# Side-chain replacements in a minibinder against inorganic pyrophosphatase

Target, inorganic pyrophosphatase: MTADKVTTFDVLVEIPKGSRNKYEYDFKLKRMRYDRMIFSSMMYPADYGFIPETLALDGDPLDVLVLVTEPTFPGCVIEVKPIGVFHMADEKGPDEKVICVPVSDPSASKLTDLSDCNPHLIKEIEHFFQVYKDLEEKKVDVGGWGDVHEAKDIIQKCIERYEESDIPVEEVTIK

Starting binder: DFEEFEAAVRDGDMTAARQYLERLAQALRDIGDPGDPRAKALRKRVRRVLHRYRPKMEPSTYVEFMEILEAQ

The predicted pose of the binder on its target:
Amino acid sequence: MTADKVTTFDVLVEIPKGSRNKYEYDFKLKRMRYDRMIFSSMMYPADYGFIPETLALDGDPLDVLVLVTEPTFPGCVIEVKPIGVFHMADEKGPDEKVICVPVSDPSASKLTDLSDCNPHLIKEIEHFFQVYKDLEEKKVDVGGWGDVHEAKDIIQKCIERYEESDIPVEEVTIK
Amino acid sequence: DFEEFEAAVRDGDMTAARQYLERLAQALRDIGDPGDPRAKALRKRVRRVLHRYRPKMEPSTYVEFMEILEAQ
């Protein structure tokens, strides 16, 4: 167990900030796969990706939003630290998105908790996830926000779940 | 009980699978210590079954079963 690794970690970006396109990492191909364009005229409010070698309750790696100043690109790896967690749910169950900032970005690395963020950005993230699937006839219930301590606890649980599962990397996600 | 759980999941009988999983979860609670090698081995075996058959499971059922396993 690597109990002290929740301070910083790598995220693999799938969908850059500002994108209307949804990309998804294909573990068998080891390439970024185009999924579809968002049905609404909305854009991702932050870089979106996952923490490698984690396993969430839904069987996928743990999702992350990285609050970048400028968008990166699909497949980019960014070293980040967590500052909070966004809770949401659909009829498939709970879904968490850890909110992170790049450790190397001087305009973002000073943030330590969601209360340090522009409140409008927080509302934009919440609104985006609440409505972005409406035209796909899927409802999303927003479940609120957790602080950095809750985020670290969730990350630690997902690391431990992955380590206990002994599942080969190419079998973690099957989309 | 584990073999019955695995067979039920493989066969798509999620009502039976849930019942067997509840009994396995009770066995984990009876052990008590989550760090006990027996508990770790049992959780690992159950997770492997759920992962193997995940593509054939409703997503909400998969999450429910994972929650049952981890509720202790």

All structures here are computer models, and the effects on binding are predicted from them rather than measured.

## Variant 1: R54K and E70S

In helix 3 of the binder, R54 forms a salt bridge with target D60, rests against G59 and hydrogen-bonds to the backbone of D58 and G59. In helix 4, binder E70 forms a salt bridge with target R161. With R54K and E70S together, the complex is predicted to form less readily, and the starting design remains the running best. The variant cannot be placed reliably on the target. Lysine has fewer hydrogen-bond donors than arginine and serine lacks a charge, so either replacement could be responsible.

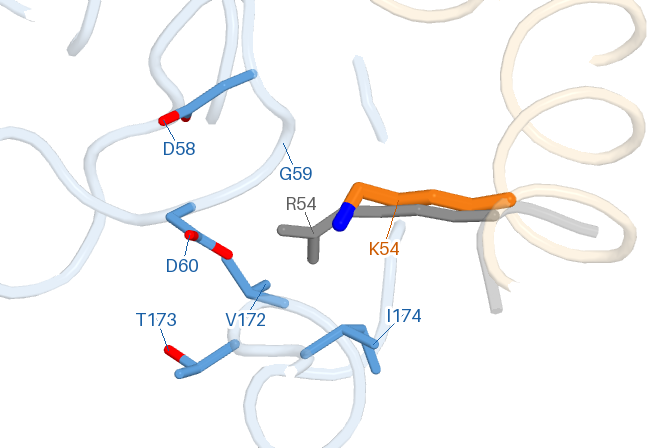
Binder R54K (old side chain gray, new orange) with target D58, G59, D60 and T173 (blue). Here and below, any dashes link polar atoms that lie close in one sampled model; the text counts only contacts that most of the models share.

## Variant 2: V63A

Binder V63, in helix 4, lies against target D58. The prediction for V63A is a probable loss in affinity, and valine stays. No dependable binding geometry emerges, but alanine may be too small to reach this target loop.

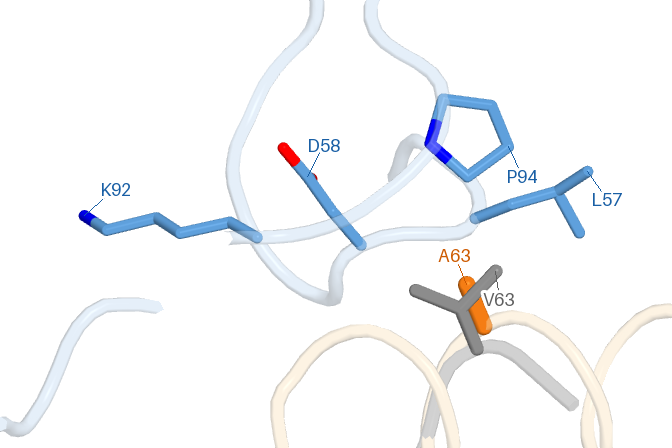
Binder V63A with target L57, D58, K92 and P94.

## Variant 3: R54E

This replacement reverses the charge of the binder arginine that engages target D58, G59 and D60. Introduced into this binder, R54E is a large predicted setback and is dropped. The modelled complex is uncertain. A carboxylate would probably be repelled by the acidic loop, and it cannot donate arginine's hydrogen bonds.

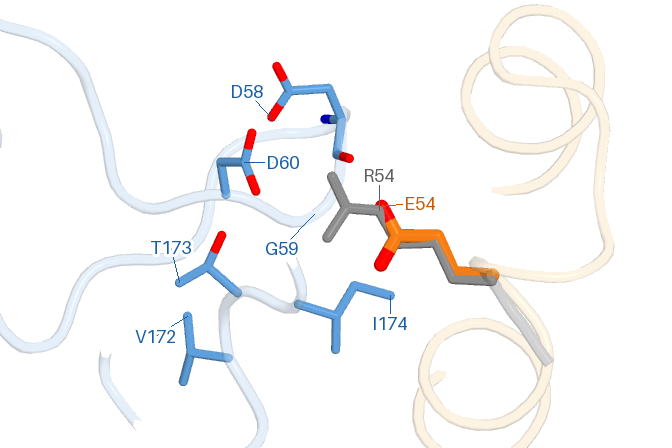
Binder R54E, superimposed on the earlier design's pose, with target D58, G59, D60 and T173.

## Variant 4: E70T

Binder E70, the partner of target R161, becomes a neutral, β-branched threonine. Against the target, E70T is expected to make a much worse binder, so it is not kept. Its contacts cannot be assigned with confidence, though loss of the charge pair is a plausible cause.

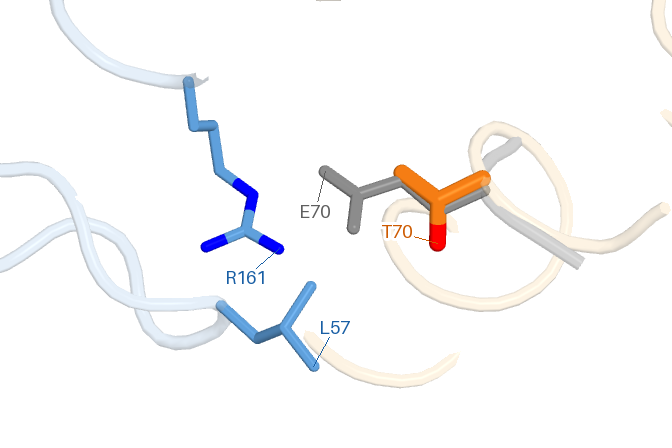
Binder E70T with target L57 and R161.

## Variant 5: R43Q and P55I

In binder helix 3, R43 forms a salt bridge with target E164, and P55 contacts target I174. Judged against the running best, R43Q with P55I confers diminished predicted binding, and neither is retained. The model gives no trustworthy arrangement of the chains, and the lost charge cannot be separated here from the lost proline.

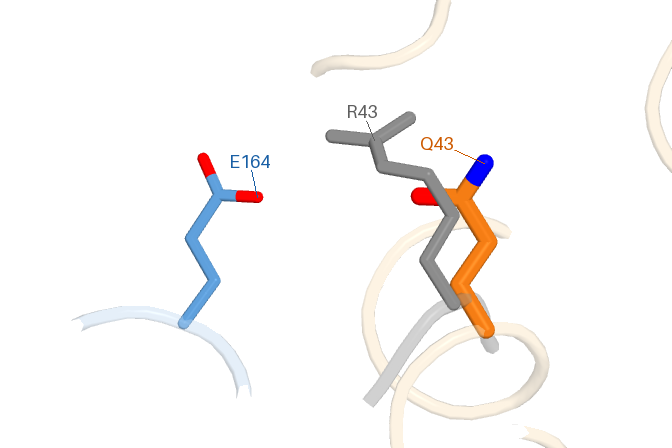
Binder R43Q with target E164.

## Variant 6: E70D

This replacement shortens the binder acid paired with target R161 by one methylene group. If the binder undergoes E70D, its complex is predicted to form more readily, and this variant becomes the running best. D70 keeps the salt bridge and also meets target L57. Elsewhere, binder R43 gains packing with target E164, binder R47 reaches target S165, and binder H51 adds a hydrogen bond to target E171. Taken with E70T, this suggests that the charge matters and is better positioned on a shorter side chain.

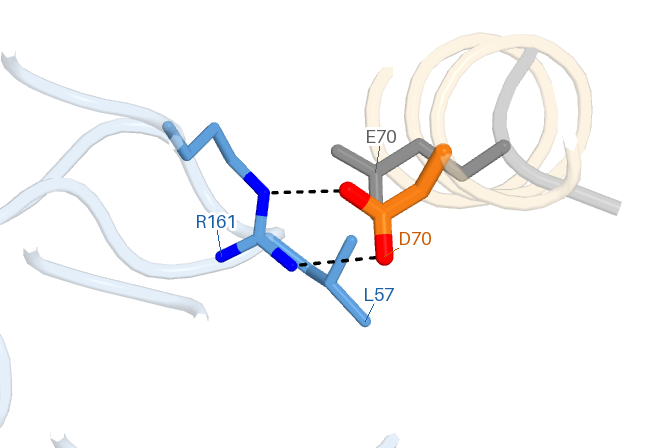
Binder E70D with target L57 and R161.

## Variant 7: H51F

Binder H51, in helix 3, sits against target I167 and E171, with hydrogen bonding to E171 that includes its backbone. H51F probably brings a large loss in computed affinity, and histidine stays. No reliable complex is obtained. Phenylalanine is aromatic but lacks ring nitrogens, so the site may depend on histidine's hydrogen bonding or its smaller size.

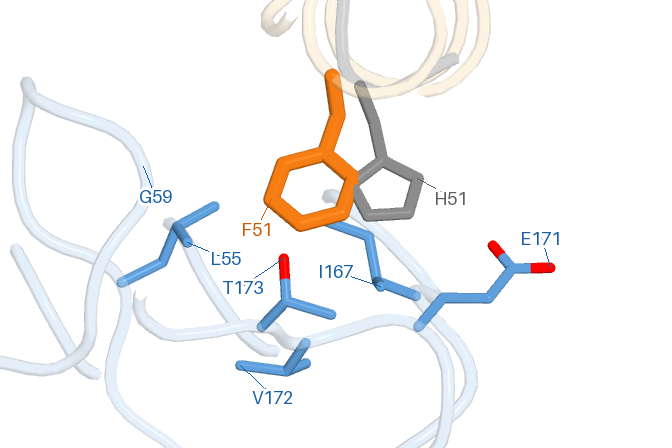
Binder H51F with target L55, G59, I167 and E171.

## Variant 8: S60D

Binder S60, in helix 4, only grazes target K92. In this binder, S60D is predicted to be a neutral change, and it is not adopted. The aspartate makes no persistent contact with the target, so it apparently fails to pair with the nearby lysine.

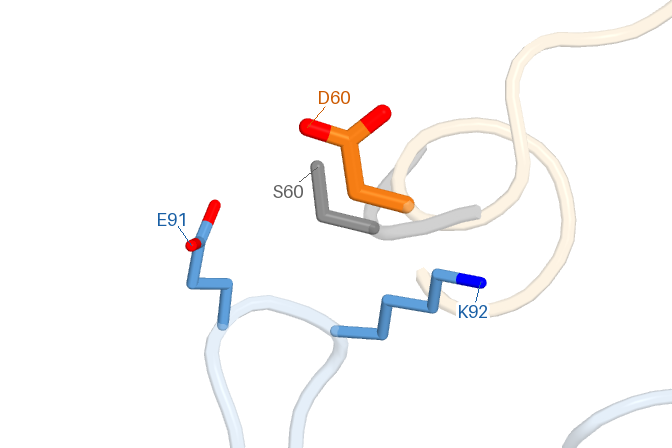
Binder S60D with target E91 and K92.

## Variant 9: R43Q

Binder R43, which now both packs against target E164 and forms a salt bridge with it, is replaced on its own. R43Q makes for a worse binder in the prediction and is discarded. Glutamine holds no stable target contact. Binder R48 gains a hydrogen bond to the backbone of target D166, but binder K44 loses its salt bridge to that residue. Binder R47 also leaves target R161, and binder H51 loses a hydrogen bond to target E171. The arginine therefore seems to help position helix 3 as a whole.

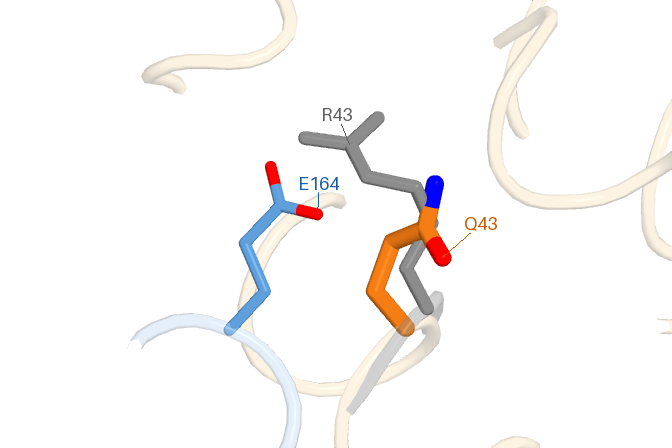
Binder R43Q beside target E164.

## Variant 10: Y62F

Binder Y62, in helix 4, lies over target D58 and G59. Relative to the running best, Y62F confers weaker modelled binding, so tyrosine is retained. Phenylalanine covers the same residues, yet binder R43 and M66 lose packing with target E164 and L55, respectively, and binder H51 loses a hydrogen bond to target E171. The local contacts do not explain why the hydroxyl matters.

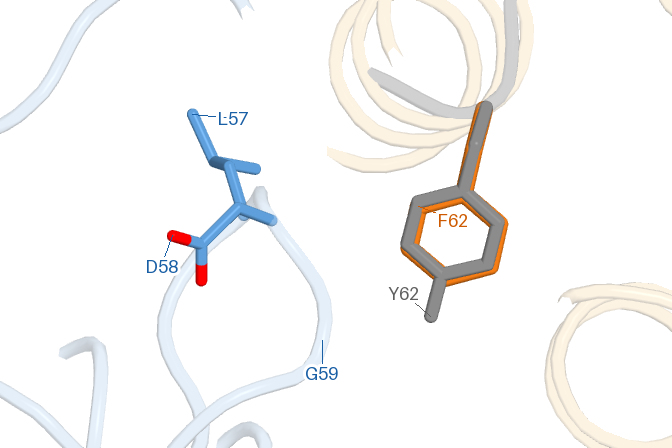
Binder Y62F with target L57, D58 and G59.

## Variant 11: R47Y

Binder R47, in helix 3, forms a salt bridge with target E164 and contacts target S165 and R161, bringing like charges close together. With R47Y, the complex is expected to form much more readily, and this variant becomes the running best. Tyrosine packs along target R161, E164 and S165. Relief of the repulsion, together with a broad ring against the target helix, probably outweighs the lost salt bridge.

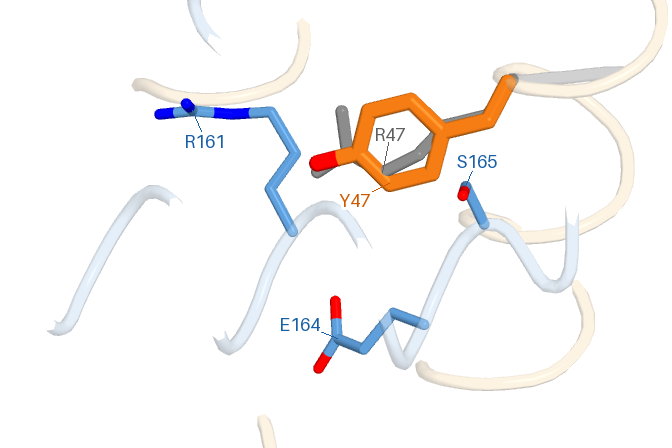
Binder R47Y with target R161, E164 and S165.

## Variant 12: S60A

Binder S60 now brushes target E91 and K92. The prediction for S60A is probably no real difference in affinity, and serine stays. Alanine only skims target K92, while binder R54 gains packing with the like-charged target K175. As with S60D, the position seems too peripheral to matter much.

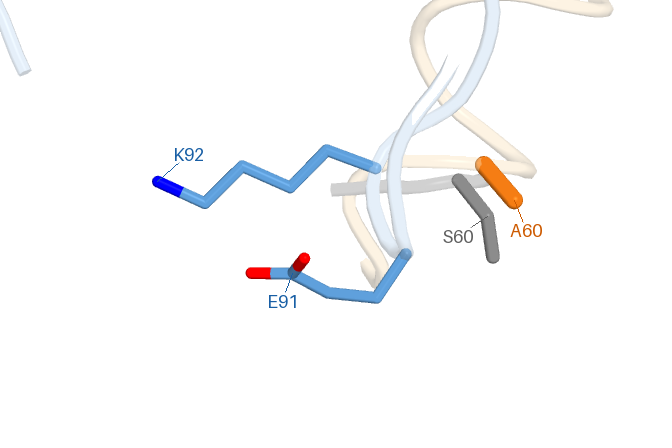
Binder S60A with target E91 and K92.

## Variant 13: M66L

Binder M66, in helix 4, makes hydrophobic contact with target L55 and L57. Introduced here, M66L is a predicted setback for binding and is not carried forward. Leucine contacts target L57 and R161 but misses L55. Binder H51 shifts its packing from target E171 to V172 and I174, and binder Y62 gains target L57. Binder V63 and D70 lose their contacts with target D58 and L57, respectively. The branched leucine may fit less easily than flexible methionine, displacing its neighbors.

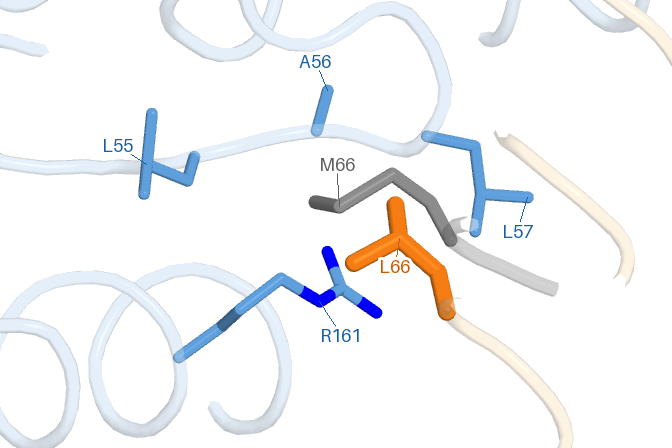
Binder M66L with target L55, A56, L57 and R161.

## Variant 14: E67D

Binder E67, in helix 4, has only glancing contact with target L57 and P94. Against the target, E67D is computed to make a worse binder and is set aside. Aspartate retains just the faint contact with L57. So small a change hardly explains the result, although aspartate's lower helix propensity could contribute.

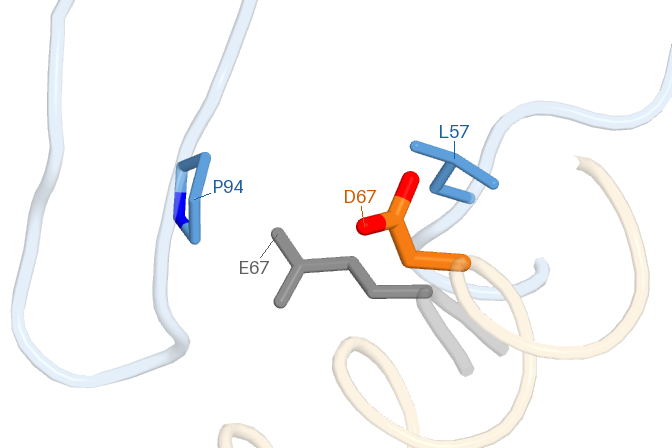
Binder E67D with target L57 and P94.

## Variant 15: E67R

The same binder glutamate, at the fringe of target L57 and P94, becomes a longer, positive residue. Compared with the running best, E67R confers essentially no change in predicted binding and is not adopted. Arginine does pack against target P94, but neither that contact nor the sign of the charge appears decisive.

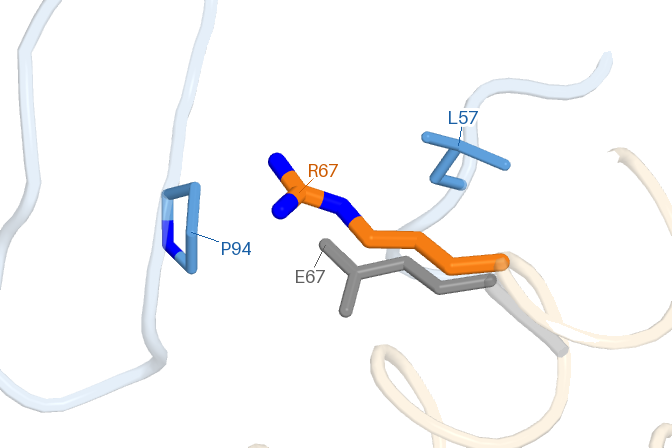
Binder E67R with target L57 and P94.

## Variant 16: V63Y and E67L

Binder V63 rests on target D58, while binder E67 lightly touches target L57 and P94. If the binder undergoes V63Y and E67L, the complex is predicted to form far more readily, and both are kept. Y63 spans target L57, D58 and P94, whereas L67 only grazes L57. The contacts suggest a benefit from the ring bridging these target loops, but neither replacement is tested alone, so the gain belongs to the pair.

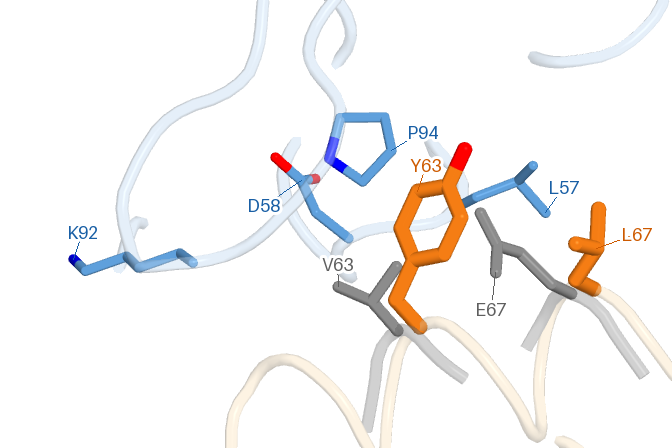
Binder V63Y and E67L with target L57, D58, K92 and P94.

## R47Y, V63Y, E67L and E70D combined

The best design overall carries these four replacements and is predicted to bind far better than the start, with a confidently modelled interface.

Final binder: DFEEFEAAVRDGDMTAARQYLERLAQALRDIGDPGDPRAKALRKRVYRVLHRYRPKMEPSTYYEFMLILDAQ

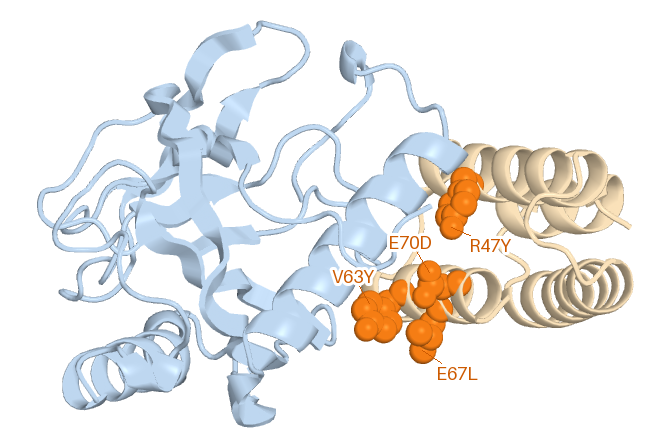
The final complex, with the target pale blue, the binder pale orange and the side chains that differ from the start as orange spheres.

## What the target wants from a binder

On binder helix 3, the predictions favor positive residues facing target acids: R43 at E164, K44 at D166 (never varied) and R54 at the D58–D60 loop. They prefer tyrosine to arginine at binder position 47, beside target R161, and a hydrogen-bonding histidine at 51, against target E171.

On helix 4, they favor tyrosine at 62 over target D58 and G59, flexible methionine at 66 on target L55 and L57, and a short acid at 70 for target R161. Tyrosine at 63, reaching target P94, is favored in combination with leucine at 67. Binder position 60 tolerates both replacements tried.

The predictions argue against neutralizing binder positions 43 or 70, reversing the charge at 54, placing phenylalanine at 51 or 62, and using alanine at 63, leucine at 66 or aspartate at 67.